The binder covered a patch of L-dopachrome isomerase from Bdelloidea where the amino terminus, helical segments and the loop at the carboxyl terminus came together. This surface offered aromatic rings for packing, exposed backbone for hydrogen bonding and a scattering of charged side chains.

Target sequence: MPYLTVQTNVADSQITNDFLKQLSAKVAQSLGKPETYVAVHVVAGQKLFFSGTNDPAAVMELTSIGLPTNKTASISKEIMSLFEEKLNIQTSRIYIKFTNIAGNMMGWDKGTF

The binder was an antibody Fv, made of heavy chain (HC) and light chain (LC) variable domains, each numbered sequentially.

Starting design: VH: EVQLVQSGAEVKKPGESLKISCKGSGYIFKGVRIGWVRQMPGKGLEWMGDIEPFFGKIYYSEKFKVQVTISADKSISTAYLQWSSLKASDTAMYYCARLNFLETYAYDYWGQGTLVTVSS VL: DIVMTQTPLSLSVTPGQPASISCRSSQSVRYSSFYDYFHWYLQKPGQSPQLLIYEASERFEGVPDRFSGSGSGTDFTLKISRVEAEDVGVYYCMQNVNNTATFGQGTKVEIK

Structure prediction before any mutation:
């Protein structure tokens, strides 16, 4: 049920399938949920300013049913560290919005959870 | 309210086949696994396996993976545990339980149990 | 398989007194840096098991606050601050970190 969206100004060519595999696994691990329910979506090459510059940056939203709201700081650290390590984005230039939703607000397989 | 209702007690002879059921209600049969747990008379709990109905993925205990078949029919929210040839050592209580990935990551609701007796 | 070892296997407790049950796993049951896939269940006489504590320390809905869980990695403890008659039964630890599960042998708790 985790759904991560990422918009970033880094080049599209930097977003490899291997990176997407690592990101999907990281989201599953950070939320303590099976990877089979994880979706990750990265939109690169975007016009994005952070602190008034276009240096590498990202804006993200992580939506999940049963999102552990007392662990969002730790989840933030885990996800941001991957982008720092693999894409050289400073973590001070990343925002993540966390959205906890009820099961009936996430559609899947012709219904909701 | 969440309920798991199991099929009734069975008295069988060695060599016979058996399929017992676990029907869920009060929740959507999504985002969960249904597990089967054996309890032999006077003994502790033994995990047999889980099924994830919508992906069709089955996780077996190594001990049980050649002894039983776990299946589900998601259209009627029902999981099954099946033997092709029962042995006297299969005499036990069998529980189903819901593994809830939405909240607990644990078996939060359990069926009432199905007593299986296998004797000559 | 990850082996779960409970101690003690039996407790006889005076009503109102504390009880403590330990469970050790043969391997780490940590899913990631934040999560232990480790849980406690109670089976009262003649009943199905019921969830008490999930993820090592979180009380399931409806479980009295006299029950608490602690520990991480391989060593876990369930405490009952004041045992009541309704707490009689067999307590099981369980791990499910690698898509498979194993239970401890159980700890029988009785009132004396």
């Amino acid at each position: 049920m985790p759904y991560l969206t990422v918009q970033t100004n880094v080049a599209d060519s930097q977003i490899t399938n291997d990176f997407l595999k690592q990101l999907s696994a990281k989201v599953a691990q950070s939320l303590g949920k099976p990877e089979t329910y994880v979706a990750v979506h990265v939109v690169a090459g975007q016009k994005l300013f952070f602190s008034g510059t276009n240096d590498p940056a990202a804006v993200m939203e992580l939506t999940s049913i049963g999102l552990p709201t007392n662990k969002t700081a730790s989840i933030s650290k885990e996800i941001m560290s991957l982008f720092e390590e693999k894409l050289n984005i400073q973590t001070s230039r990343i925002y993540i919005k966390f959205t906890n939703i009820a099961g009936n607000m996430m559609g899947w397989d012709k219904g909701t959870f | 309210e969440v309920q798991l209702v199991q099929s009734g007690a069975e008295v069988k002879k060695p060599g016979e086949s058996l399929k017992i059921s676990c029907k869920g209600s009060g929740y959507i049969f999504k985002g969960v696994r249904i597990g089967w747990v054996r309890q032999m008379p006077g003994k502790g709990l033994e995990w047999m396996g889980d099924i994830e109905p919508f992906f069709g993925k089955i996780y077996y205990s190594e001990k049980f993976k050649v002894q039983v078949t776990i299946s589900a029919d998601k259209s009627i929210s029902t999981a099954y545990l099946q033997w092709s040839s029962l042995k006297a050592s299969d005499t036990a209580m069998y529980y189903c339980a819901r593994l809830n990935f939405l909240e607990t990551y644990a078996y939060d609701y359990w069926g009432q149990g199905t007593l299986v007796t296998v004797s000559s | 398989d990850i082996v779960m070892t409970q101690t003690p296997l039996s407790l006889s407790v005076t009503p109102g007194q504390p009880a403590s049950i330990s469970c050790r796993s043969s391997q780490s049951v940590r899913y990631s840096s934040f999560y232990d896939y480790f849980h406690w269940y109670l089976q009262k006489p003649g009943q199905s098991p019921q969830l008490l504590i999930y993820e090592a320390s979180e009380r399931f809905e409806g479980v009295p606050d006299r029950f608490s869980g602690s520990g991480s990695g391989t060593d876990f403890t369930l405490k009952i601050s004041r045992v009541e008659a309704e707490d009689v039964g067999v307590y099981y630890c369980m791990q499910n970190v690698n898509n498979t599960a194993t239970f401890g042998q159980g700890t029988k708790v009785e009132i004396k």

In the starting model, the HC loops lay over target Met1, Tyr37, Trp108 and Phe113, while the first LC loop followed target Gln29 to Lys33 and reached Lys71, Ser74 and Glu78. All structures were computer models, and all effects on binding were calculated from them rather than measured.

## Round 1: LC 35

LC p.Tyr35Phe was computed to be neutral, so the starting design remained the best design so far. Removing the hydroxyl in CDR-L1 cost a hydrogen bond to the backbone of target Ser30, along with packing there. The ring still rested against target Leu31, Gly32 and Lys71 and now reached Pro68, while HC Tyr105 met target Lys33. The hydroxyl appeared dispensable, perhaps because new packing offset its loss.

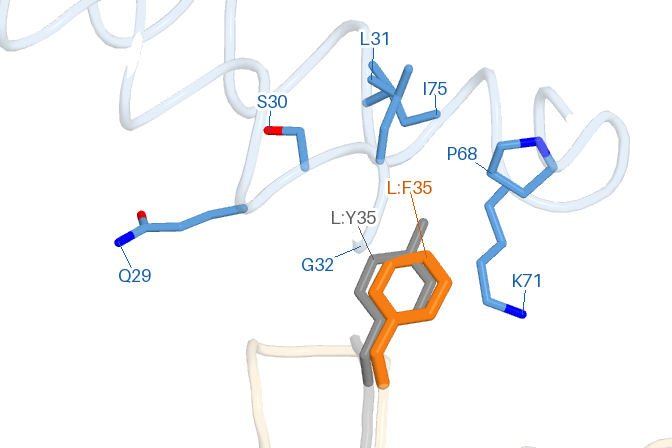
LC p.Tyr35Phe, with the old side chain in gray, the new one in orange and target residues including Ser30, Leu31, Pro68 and Lys71 in blue. The close-ups each come from a single predicted structure, whose polar contacts are dashed; the description keeps to bonds found in a majority of the models.

## Round 2: HC 52 and 55

Together, HC p.Glu52Tyr and HC p.Phe55Tyr were predicted to impair binding and were dropped. In CDR-H2, HC Glu52 had hydrogen-bonded to target Tyr37, and HC Phe55 had lain against target Thr36, Tyr37 and Trp108. Both substitutions added bulk and may have crowded this area, but the variant could not be placed reliably on the target.

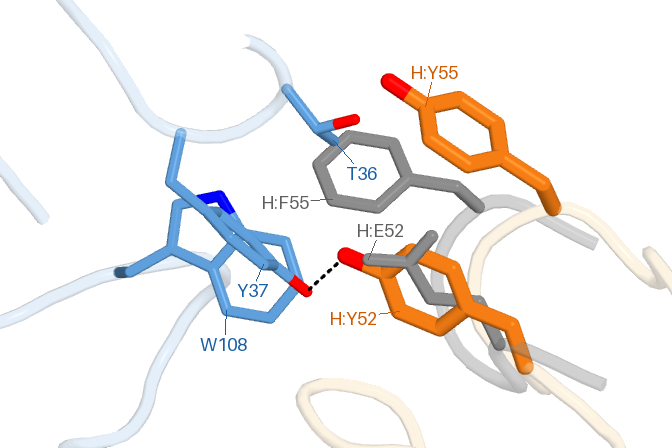
HC p.Glu52Tyr and HC p.Phe55Tyr beside target Thr36, Tyr37 and Trp108.

## Round 3: HC 31 and 52

The pairing of HC p.Gly31Ser with HC p.Glu52Arg was computed to be unfavorable and was set aside. HC Gly31 had only grazed target Met1, Tyr37 and Phe113. Serine added a side chain there, while arginine replaced the glutamate bonded to target Tyr37 with a longer, positive group. Either could have disturbed the fit, and the new arrangement was too uncertain to interpret.

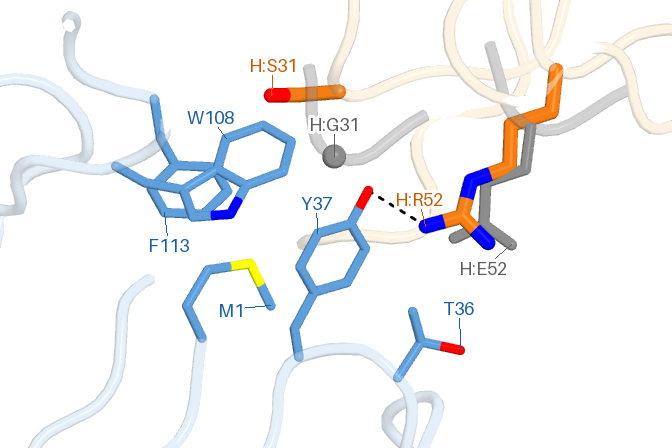
HC p.Gly31Ser and HC p.Glu52Arg with target Met1, Tyr37, Trp108 and Phe113.

## Round 4: LC 35

On its own, LC p.Tyr35Ile was predicted to impair binding, so tyrosine stayed. No dependable model of the complex emerged. Since phenylalanine had been tolerated, the likely problem was shape: a short, branched side chain might not span target Leu31, Gly32 and Lys71 as a flat ring did.

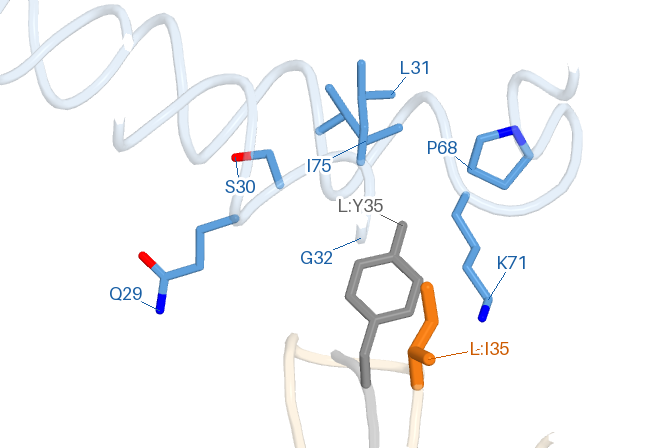
LC p.Tyr35Ile near target Ser30, Leu31, Gly32 and Lys71.

## Round 5: HC 30 and LC 32

Combining HC p.Lys30His and LC p.Ser32Asp was computed to be unfavorable, and neither was kept. HC Lys30 had lain along target Trp108 and Phe113 and hydrogen-bonded to the backbone of Trp108 and Asp109. LC Ser32 had bonded to the backbone of target Gln29. Histidine lacks lysine's reach, and aspartate cannot donate a hydrogen bond as serine does, but without a reliable placement these explanations remained tentative.

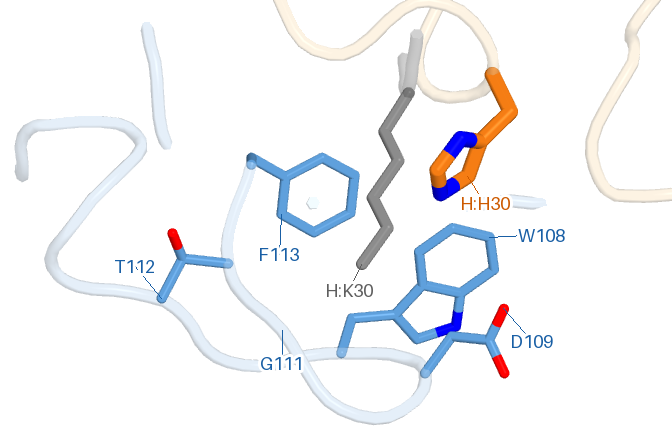
HC p.Lys30His, laid onto the earlier design's pose, with target Trp108, Asp109 and Phe113.

## Round 6: HC 30 and LC 35

HC p.Lys30Tyr with LC p.Tyr35Val was predicted to impair binding and was discarded. A rigid ring replaced the flexible lysine beside target Trp108 and Phe113, and a small branched group replaced the ring beside target Leu31 and Lys71. The new contacts were unresolved. Round 4 made valine a plausible cause without clearing the HC substitution.

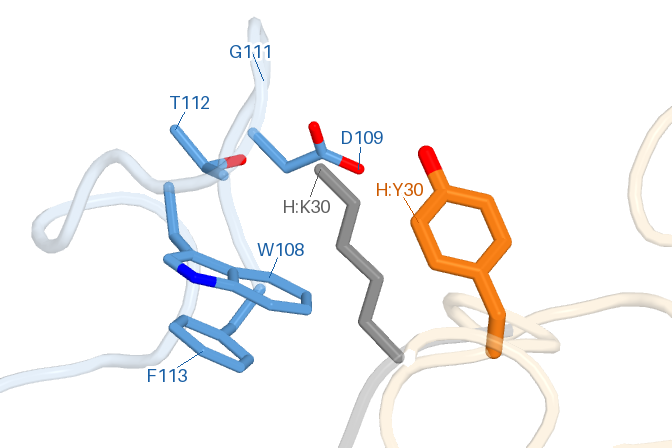
HC p.Lys30Tyr, superimposed on the earlier design's pose, near target Trp108, Asp109 and Phe113.

## Round 7: HC 103 and LC 35

Introduced together, HC p.Glu103Pro and LC p.Tyr35His were computed to be unfavorable, leaving the starting design in place. HC Glu103 had made no consistent target contact, but proline could have altered the shape of CDR-H3. Histidine offered target Leu31 and Gly32 a smaller, more polar ring. The complex was too poorly defined to test either idea.

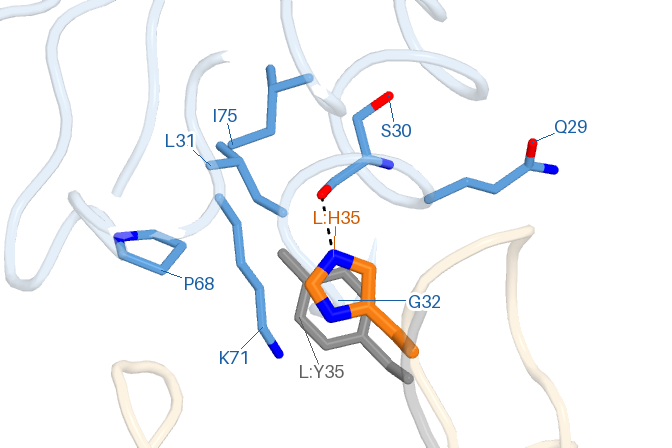
LC p.Tyr35His alongside target Ser30, Leu31, Gly32 and Lys71.

## Round 8: LC 37

LC p.Tyr37Arg was predicted to improve binding and gave the best design so far. Arginine preserved the tyrosine's hydrogen bond to the backbone of target Gly32, so that contact alone did not explain the gain. Elsewhere, HC Tyr105 gained packing and a hydrogen bond with target Lys33, while LC Tyr31 lost its contact with target Gln29. The flexible arginine may have let neighboring loops settle differently.

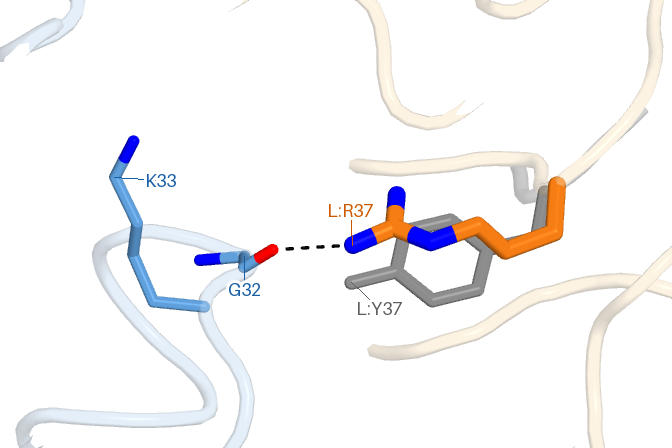
LC p.Tyr37Arg next to target Gly32 and Lys33.

## Round 9: HC 28 and 101

Added to that design, HC p.Ile28Ser and HC p.Phe101Ile were computed to be favorable, and both were carried forward. Serine stayed against target Phe113 and added a hydrogen bond to the backbone of Thr112. Isoleucine kept the contact with target Pro34 and also met Tyr37, although the backbone at HC 101 no longer bonded to target Lys33.

The wider interface shifted too. LC Glu58 formed a salt bridge with target Lys71, HC Glu103 reached target Gly66, and HC Tyr105 exchanged target Gly32 for Pro34. HC Lys30 lost its hydrogen bonds to the target backbone. The gain could not be assigned to either substitution alone.

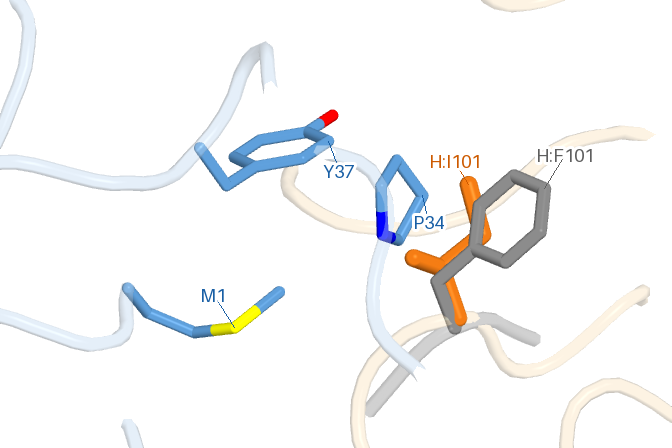
HC p.Phe101Ile with target Met1, Pro34 and Tyr37.

## Round 10: HC 54 and LC 35

HC p.Phe54His and LC p.Tyr35Phe were jointly predicted to improve binding and entered the best design so far. Histidine kept a ring against target Trp108 and added packing and a hydrogen bond with Asp109, a bond that phenylalanine's side chain cannot make. LC Phe35 again traded target Ser30 for Pro68. HC Phe55 also gained contact with target Thr36, and LC Tyr31 with target Lys33. The neutral result of round 1 pointed toward histidine as the main contributor, though the background had since changed.

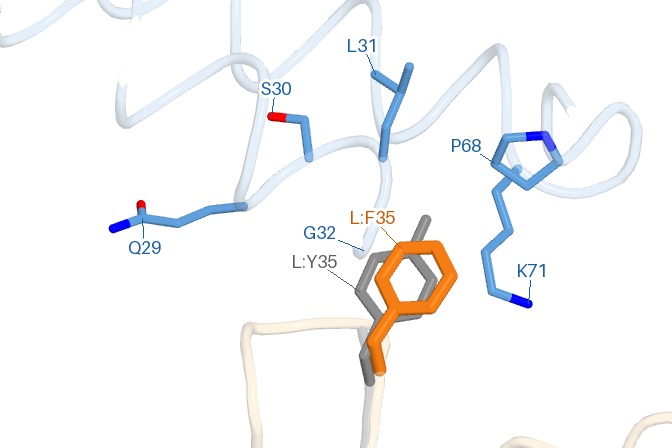
LC p.Tyr35Phe among target Ser30, Leu31, Gly32, Pro68 and Lys71.

## Round 11: HC 102 and LC 32

The combination of HC p.Leu102Met and LC p.Ser32Glu was computed to be unfavorable and was not retained. Methionine reproduced leucine's contacts with target Met1, Lys33, Ile65 and Phe113. Glutamate still touched target Gln29 but lost serine's hydrogen bond to its backbone. LC Tyr31 also parted from target Lys33, and HC Phe55 from target Thr36, although LC Phe34 and Phe35 gained contacts with target Lys71 and Ser30, respectively. This suggested that glutamate had unsettled CDR-L1, but it was not tested alone.

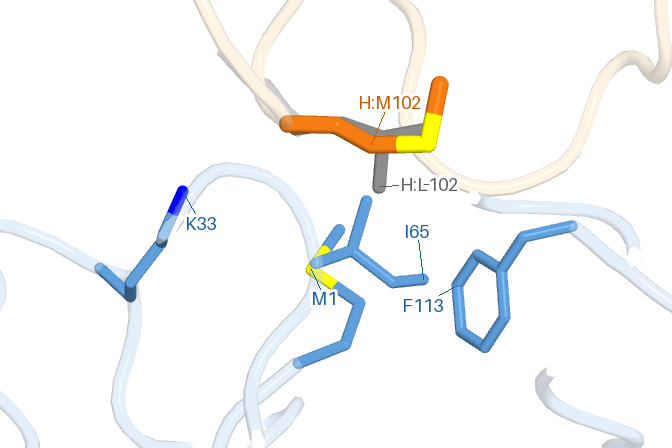
HC p.Leu102Met beside target Met1, Lys33, Ile65 and Phe113.

## Round 12: HC 30 and LC 35

As a pair, HC p.Lys30Asn and LC p.Phe35Ile were predicted to impair binding and were dropped. Asparagine stayed against target Trp108 and Phe113, lost Asp109 and bonded to the backbone of Thr112. Isoleucine retained only target Leu31, giving up Gly32, Pro68 and Lys71. Although LC Phe34 picked up target Ser30 and Ile75, the LC Glu58 salt bridge disappeared, as did packing by HC Ile101 on target Tyr37 and LC Tyr31 on target Lys33. As in round 4, losing the ring probably contributed.

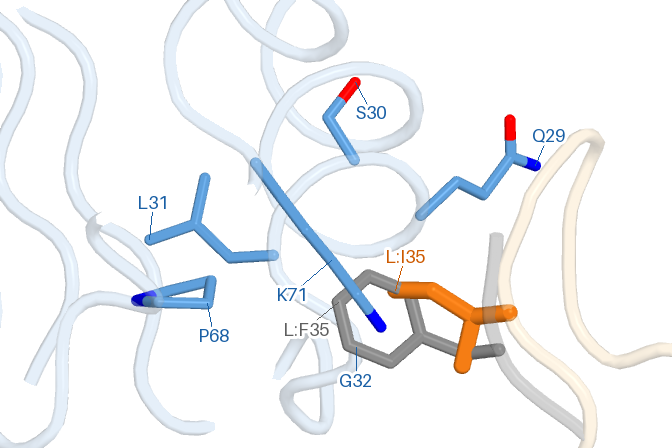
LC p.Phe35Ile with target Leu31, Gly32, Pro68 and Lys71.

## Round 13: HC 101

HC p.Ile101Leu was predicted to leave binding essentially unchanged, and isoleucine stayed. Where isoleucine had rested on target Pro34 and Tyr37, leucine only brushed those residues and Met1. The contacts did not explain why this looser fit was tolerated.

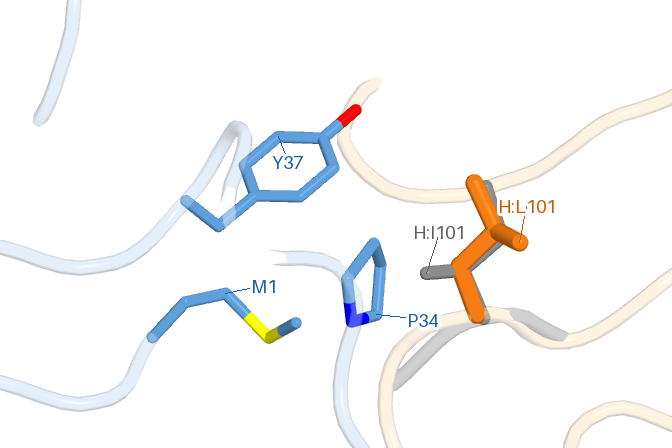
HC p.Ile101Leu near target Met1, Pro34 and Tyr37.

## Round 14: HC 28

HC p.Ser28Asp was computed to be unfavorable, so serine remained. In the best design so far, serine lay against target Phe113, though its earlier hydrogen bond to Thr112 was no longer seen. Aspartate made only marginal contact with either. A carboxylate is costly to withdraw from water, which may have made it a poor neighbor for the aromatic ring.

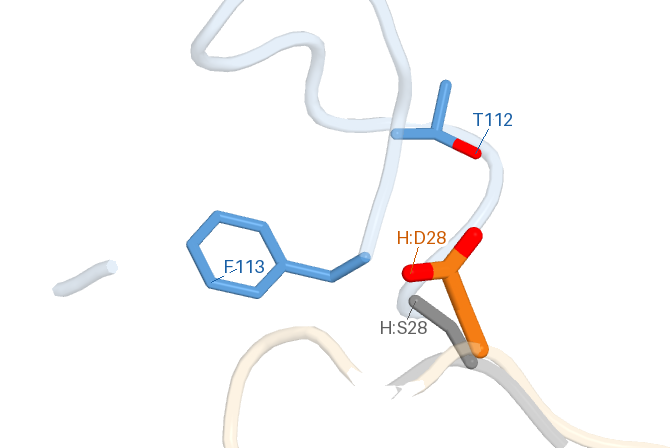
HC p.Ser28Asp beside target Thr112 and Phe113.

## The resulting design

The best design overall came from round 10 and was predicted to bind far better than the start. It carried HC p.Ile28Ser, HC p.Phe54His, HC p.Phe101Ile, LC p.Tyr35Phe and LC p.Tyr37Arg.

Final design: VH: EVQLVQSGAEVKKPGESLKISCKGSGYSFKGVRIGWVRQMPGKGLEWMGDIEPHFGKIYYSEKFKVQVTISADKSISTAYLQWSSLKASDTAMYYCARLNILETYAYDYWGQGTLVTVSS VL: DIVMTQTPLSLSVTPGQPASISCRSSQSVRYSSFFDRFHWYLQKPGQSPQLLIYEASERFEGVPDRFSGSGSGTDFTLKISRVEAEDVGVYYCMQNVNNTATFGQGTKVEIK

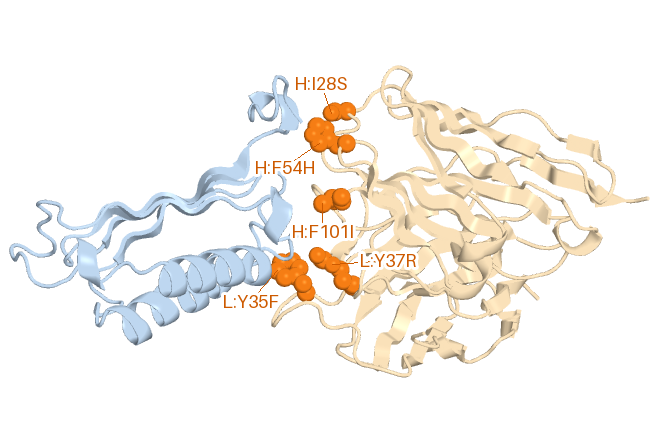
The whole final complex, with the target in pale blue, the binder in pale orange and side chains that differ from the start as orange spheres.

On the heavy chain, the predictions favored packing against the target's rings with polar partners alongside. HC Ser28 and Lys30 met target Phe113, HC His54 joined target Trp108 and Asp109, and HC Glu52 and Phe55 engaged target Tyr37. Aliphatic side chains suited CDR-H3, with isoleucine or leucine at HC 101 near target Pro34, and leucine at HC 102 against target Met1, Ile65 and Phe113.

On the light chain, they favored phenylalanine or tyrosine at LC 35 and hydrogen bonds to the target backbone from LC Tyr31, Ser32 and Arg37. LC Phe34 covered target Lys71, Ser74 and Glu78, and acidic LC Glu58 complemented target Lys71.

The clearest choices to avoid were isoleucine at LC 35 and aspartate at HC 28. The predictions also disfavored valine or histidine at LC 35, acids at LC 32 and the tested replacements of HC Lys30 and Glu52, although that evidence came only from paired substitutions.